User: The target is a thioredoxin domain-containing protein, possibly just one domain of it: MFNYIEKLDSIEQFKTLKEENEKIVFVFSATWCPDCIMLDRYLEETINKFPEIKFIYVNRDDYPEIAQALDIFGIPSFVGYKNNVEVSRFVSRLAKTQKEVEEFLEKI
The starting binder is a nanobody: QLQLVESGGGLVQAGGSMRLSCAASGTISGYSMGWHRQAPGKQRELVAKIYGGAIIYDDSVKGRFTISRDNTKNTVYLQMNSLKVEDTAVYYCAAEDQRNPFDRYWGQGTQVTVSS

Predicted starting complex, target first:
Amino acid sequence: MFNYIEKLDSIEQFKTLKEENEKIVFVFSATWCPDCIMLDRYLEETINKFPEIKFIYVNRDDYPEIAQALDIFGIPSFVGYKNNVEVSRFVSRLAKTQKEVEEFLEKI
Amino acid sequence: QLQLVESGGGLVQAGGSMRLSCAASGTISGYSMGWHRQAPGKQRELVAKIYGGAIIYDDSVKGRFTISRDNTKNTVYLQMNSLKVEDTAVYYCAAEDQRNPFDRYWGQGTQVTVSS
Repeated sequence: MFNYIEKLDSIEQFKTLKEENEKIVFVFSATWCPDCIMLDRYLEETINKFPEIKFIYVNRDDYPEIAQALDIFGIPSFVGYKNNVEVSRFVSRLAKTQKEVEEFLEKI
Repeated sequence: QLQLVESGGGLVQAGGSMRLSCAASGTISGYSMGWHRQAPGKQRELVAKIYGGAIIYDDSVKGRFTISRDNTKNTVYLQMNSLKVEDTAVYYCAAEDQRNPFDRYWGQGTQVTVSS
């Protein structure tokens, strides 16, 4: 799932990625999630439109501490950082369309 | 340790307004300050967050709630307008360092009850 973006490997990497990238978006998902599977079908095309943004896949089941710290109560969800500060989020339990995700990414 | 004390909660009719305050025991200028709420039987959820001039709102409150801060008083506010029954919750003030969001400080909470 999301094989075209880097998968988060540790909590320490989460901290360093936020520091090292001017614009970064964390994509919260899980392999069992139907709406996440639908997202995976279009996300590669979408992220290619935003080459200035680093994307990281976060498996919510592997990183419950990050999900809790960022108040991620539903998936798929997006949290955007600019210069190590959260500037936007798209967090819900609802399916997300390509147009909605593009509109979110334009705010970062 | 930064201590946070919420005030301003209470009972209000639907459509009404209420202002919450969060007084901090020390300087807040280096923190991301936020309001979270926990409705009965639900998990605590972010309502609004402010860091410097950047502000984030949950979609359910956008256009109705306004977060602000007064760094000289070390105080954060939540102005709540057009209140709905679903806004009923315990509201918690939070402070966090954006570089380390795992170290979050919480207040004890203030109850907001919106009656129809």
Which part of the target is the site?

Reply: It spans helical target residues, including F14, K18, I66 and A69, a strand running from V85 to R89, and loop residues such as D71, F73 and V91. Numbering is sequential along each chain, with no antibody scheme. Every structure and binding outcome here is computed rather than measured. Each round makes a replacement in the incumbent, the best design so far.

User: Relative to the start, is F102->Y, in CDR3, a tighter or a looser binder?

Reply: The start has no reliable pose, so its F102 has no known partners. The prediction is looser. With the added hydroxyl the pose is still uncertain, and no contacts explain the loss.

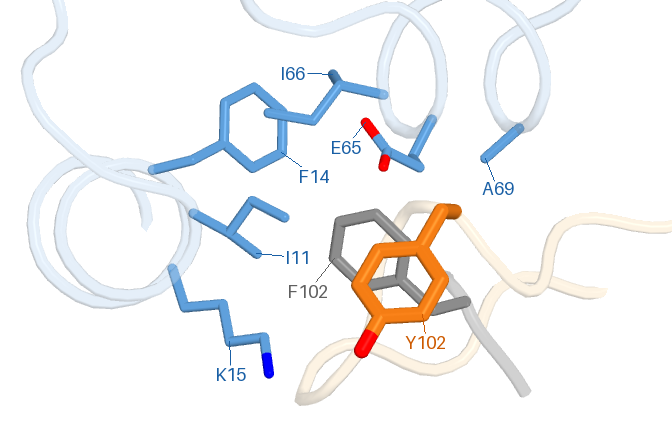
F102->Y, with the old side chain in gray, the new one in orange, and target I11, F14, K15, E65, I66 and A69 in blue. Here and below, any dashes link polar atoms that lie close in one sampled model; the description keeps to bonds found in a majority of the models.

User: After K49->Y, in CDR2, does binding go down?

Reply: Binder K49 likewise has no assignable contacts. Yes, predicted binding goes down. Trading the positive charge for a ring leaves the pose unresolved.

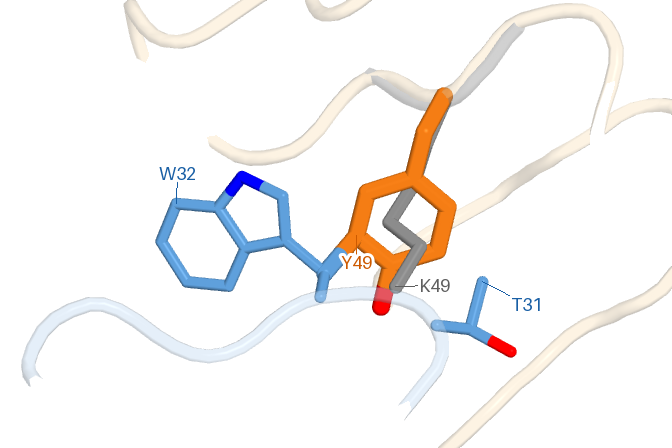
K49->Y near target T31 and W32, with the old binder laid onto the new pose.

User: Is A54->R, also in CDR2, expected to keep, gain or lose binding?

Reply: What binder A54 touches is unknown at this stage. The variant is likely to lose binding. There is again no trustworthy pose to say why, and the start remains the incumbent.

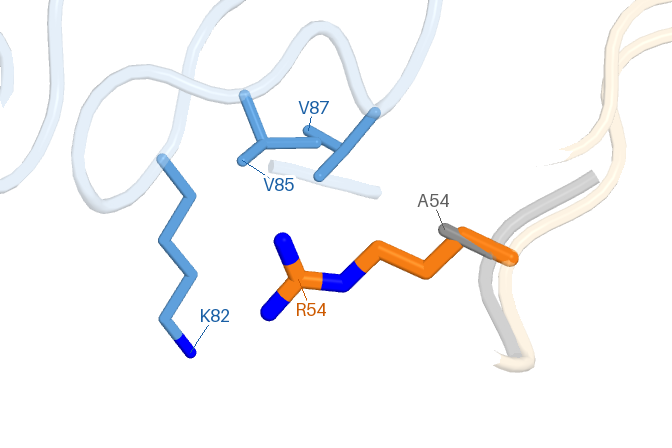
A54->R with target K82, V85 and V87.

User: After I56->Y, in CDR2, does the nanobody bind more or less avidly?

Reply: Binder I56 cannot be placed against the target either. Far more avidly, the prediction suggests. A credible pose now appears, with binder Y56 against target F73. Pairing the aromatic rings may give CDR2 a foothold that isoleucine does not. This variant becomes the incumbent.

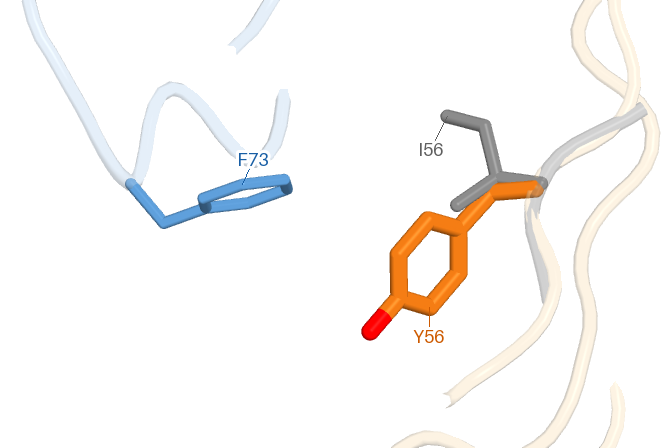
I56->Y beside target F73, with the old binder laid onto the new pose.

User: Is E96->T, in CDR3, an upgrade or a downgrade?

Reply: Binder E96 sits close to target D71, and both are negative. The replacement is a predicted upgrade and is carried forward. T96 has no lasting contact with the target, so the benefit probably comes from relieving repulsion.

The interface also shifts. Binder K49 gains a salt bridge to target E86, though it nears the similarly charged target R89. Binder Y51 settles against target V87 and gives up a hydrogen bond to target D71. Backbone hydrogen bonds from binder G53 to target E86 and from binder Q98 to target K18 disappear.

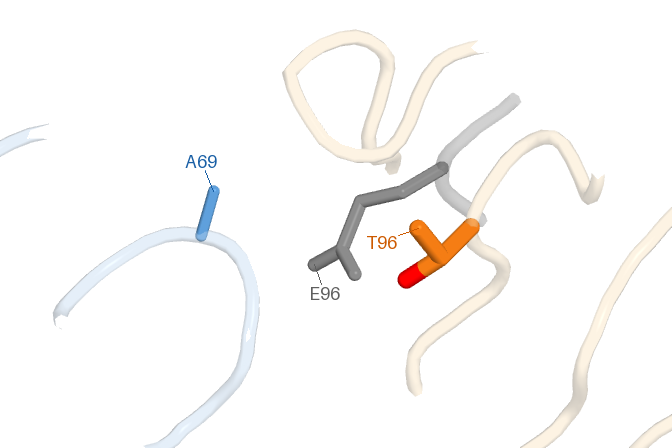
E96->T with target A69.

User: Is it true that Y51->F, in CDR2, leaves binding unaffected?

Reply: Binder Y51 lies along target E86, V87, S88 and R89, and hydrogen-bonds to the R89 backbone. No, predicted binding rises, and F51 joins the incumbent. The ring still covers target E86, V87 and S88 but lets go of R89, while binder P101 gains contact with target K18. The ring seems to be the useful part; the hydroxyl's bond may not repay the cost of taking it out of water.

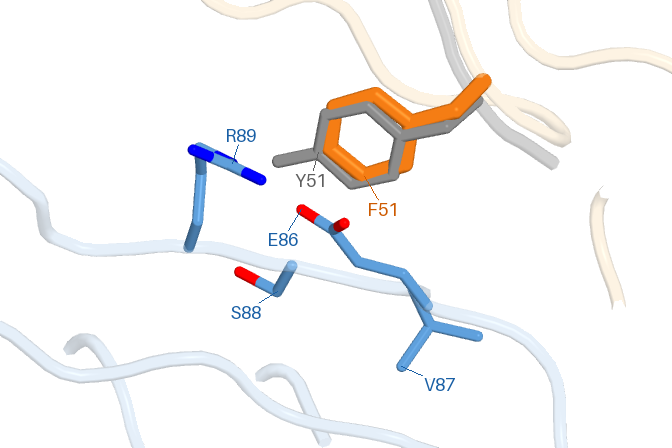
Y51->F with target E86, V87, S88 and R89.

User: Against that incumbent, is F102->I tighter or looser?

Reply: Binder F102 now nestles among the target's helical I11, F14, K15, E65, I66 and A69. The variant is predicted to be far looser. I102 reaches only target I66, suggesting that a shorter, branched side chain cannot fill this largely nonpolar hollow.

Binder Y56 also loses its hold on target R89 and the V91 backbone, and binder K49 switches from target E86 to D71. New hydrogen bonds, from binder N100 to target K15 and from binder R104 to the target Q68 backbone, do not compensate.

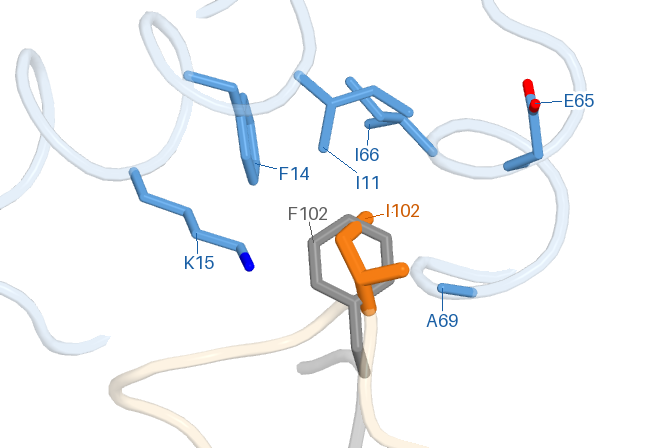
F102->I with target I11, F14, K15, E65, I66 and A69.

User: Does binding go down after P101->L, next door in CDR3?

Reply: Binder P101 rests against target F14, K18 and L70. Yes, modelled binding falls steeply. L101 keeps F14 and L70 but loses K18. Also gone are binder Q98's contact with target V85, binder R99's backbone bond to target K18, and binder Y56's bond to target V91, although binder K49 gains a salt bridge to target D71. Proline restricts the backbone, so it plausibly holds CDR3 in a shape that serves its neighbors too.

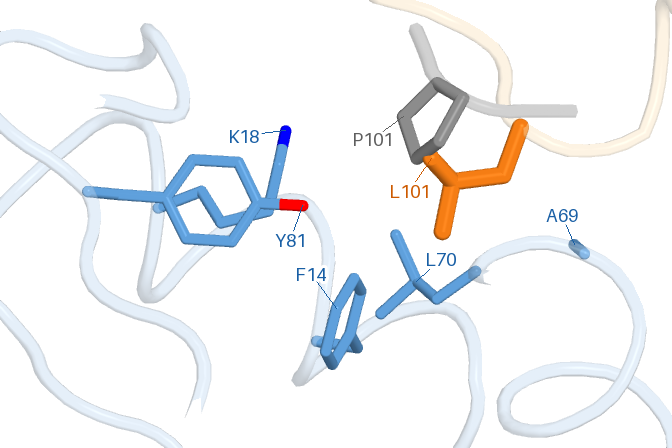
P101->L with target F14, K18, A69, L70 and Y81.

User: Should F51->H keep, gain or lose binding?

Reply: Binder F51 covers the target strand at E86, V87 and S88. The variant is expected to lose a great deal. H51 touches only target E86, hydrogen-bonding to its backbone. Binder K49 moves from target E86 to D71, and binder Y56 loses target R89 and its bond to V91. The smaller, more polar ring is probably a poor cover for this strand.

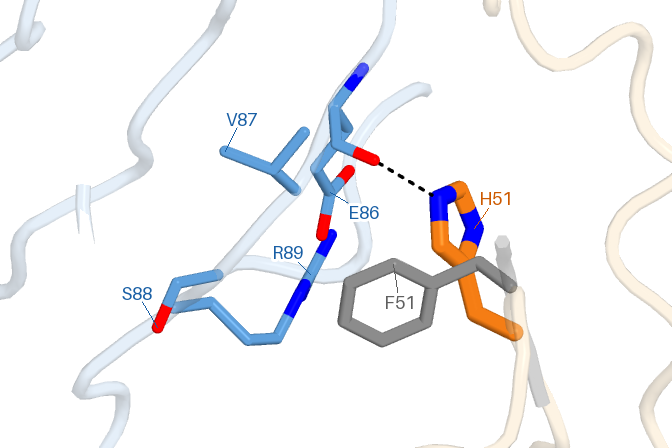
F51->H with target E86, V87, S88 and R89.

User: With F51->S instead, does it bind more or less avidly?

Reply: The same phenyl ring over target E86, V87 and S88 is removed. Less avidly, by the prediction. S51 hydrogen-bonds to the target E86 backbone and binder A54 meets target V87, but binder Y56 loses its bond to target V91. A polar link apparently cannot replace the ring's broad contact.

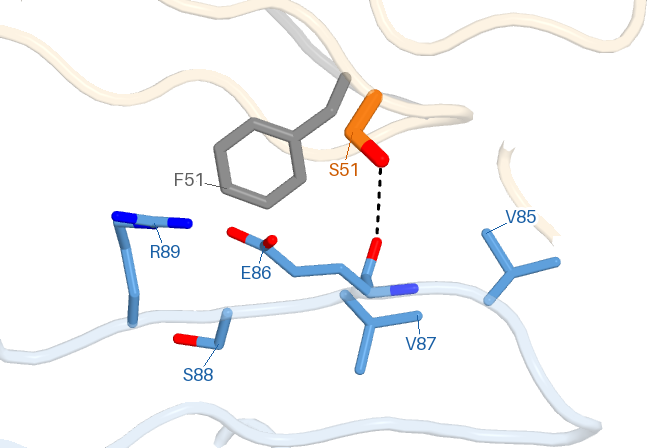
F51->S with the target strand from V85 to R89.

User: Is R104->H, in CDR3, an upgrade or a downgrade?

Reply: Binder R104 forms a salt bridge with target D71 and a hydrogen bond to the target A69 backbone. It is a large predicted downgrade. H104 keeps that hydrogen bond and leans on A69, but the salt bridge is gone. Histidine is shorter and mostly neutral, and no other contacts change, so the lost charge pair is the likely cause.

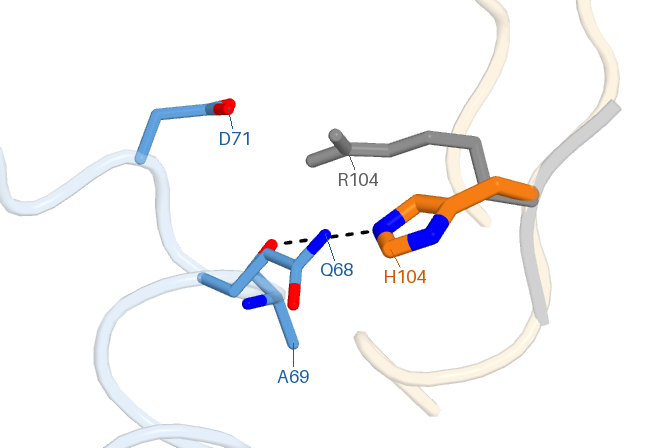
R104->H with target Q68, A69 and D71.

User: Would F102->K leave binding unaffected?

Reply: Binder F102 occupies the hollow around target I11, F14 and I66. No, computed binding drops sharply. The variant has no dependable pose, so its contacts cannot be read. Burying a charge among those nonpolar side chains would presumably be costly.

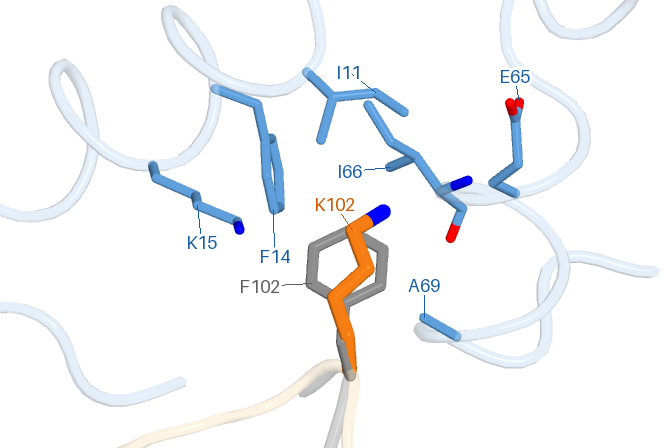
F102->K, laid onto the earlier design's pose, with target I11, F14, K15, E65, I66 and A69.

User: Is A54->L tighter or looser than the incumbent?

Reply: Binder A54 only grazes target V87. Looser, in the prediction. L54 makes fuller contact with V87, but binder P101 loses target F14. Extra bulk in CDR2 may nudge CDR3 out of position.

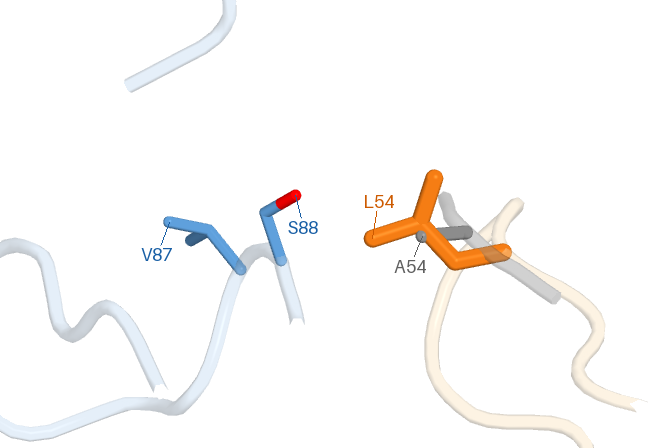
A54->L with target V87 and S88.

User: After F51->A, does binding go down?

Reply: Binder F51 spans target E86, V87 and S88. Yes, it is predicted to go down. A51 retains only E86, again suggesting that coverage of the strand matters. Binder K49 trades target E86 for D71, binder Y56 loses its bond to target V91, and the backbone bond to target K18 passes from binder R99 to Q98. The contacts do not clearly explain why alanine and serine cost less than histidine.

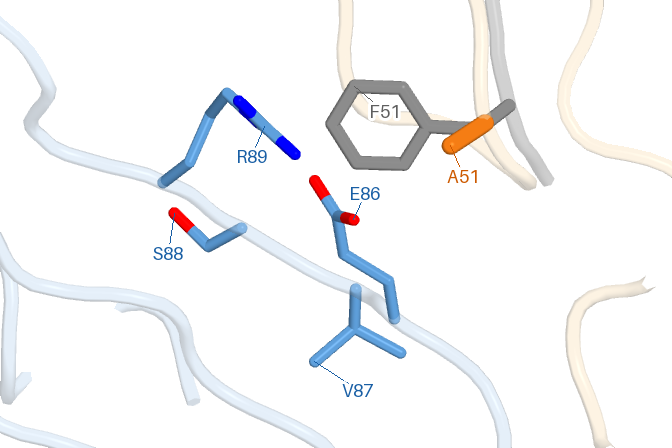
F51->A with target E86, V87, S88 and R89.

User: Is D58->E, in CDR2, likely to keep, gain or lose binding?

Reply: Binder D58 just brushes target F73. The variant is expected to keep about the same binding, and the incumbent stands. E58 has no persistent partner, which suggests that this position contributes little with either acid.

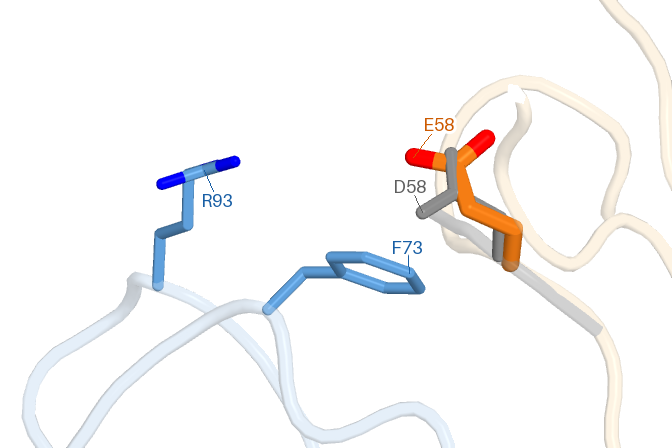
D58->E with target F73 and R93.

User: After A54->S, does it bind more or less avidly?

Reply: Binder A54 has only its glancing contact with target V87. Apparently neither; predicted binding looks unchanged, so alanine stays. S54 hydrogen-bonds to the V87 backbone, perhaps gaining no more than it gives up in bonds to water.

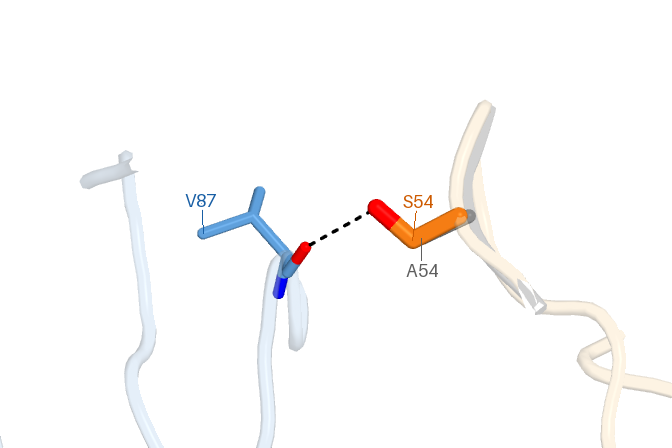
A54->S with target V87.

User: Which design is best overall?

Reply: The one carrying Y51->F/I56->Y/E96->T, which has a confidently modelled interface and is predicted to bind far better than the start: QLQLVESGGGLVQAGGSMRLSCAASGTISGYSMGWHRQAPGKQRELVAKIFGGAIYYDDSVKGRFTISRDNTKNTVYLQMNSLKVEDTAVYYCAATDQRNPFDRYWGQGTQVTVSS

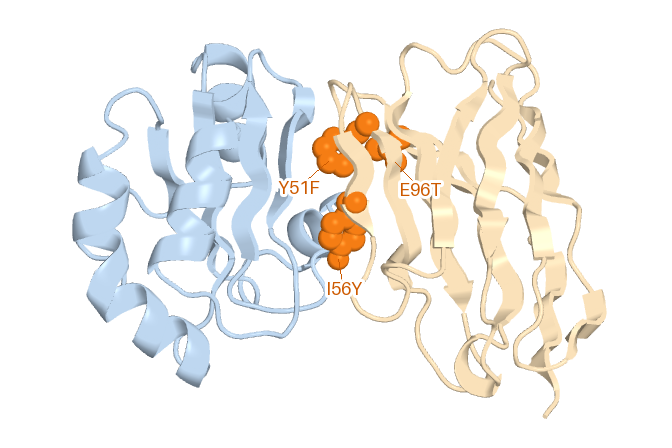
The whole final complex, with the target in pale blue, the binder in pale orange, and the side chains changed by Y51->F/I56->Y/E96->T as orange spheres.

User: What does this target want from a binder?

Reply: In CDR3, the predictions favor a phenyl ring at 102 to fill the target's helical hollow, proline at 101 against target F14, K18 and L70, and arginine at 104 to pair with target D71. A neutral threonine at binder 96 suits that acidic neighborhood better than glutamate.

In CDR2, they favor tyrosine at 56 against target F73, R89 and V91, and phenylalanine at 51 over the target strand, with binder K49 bridging to target E86. Binder 54 does best small, as alanine or serine, and binder 58 accepts either acid.

On the binder, they argue against negative charge near target D71, bulk at 54, leucine at 101, histidine at 104, and smaller or more polar side chains at 51 and 102, even when these bring a new hydrogen bond.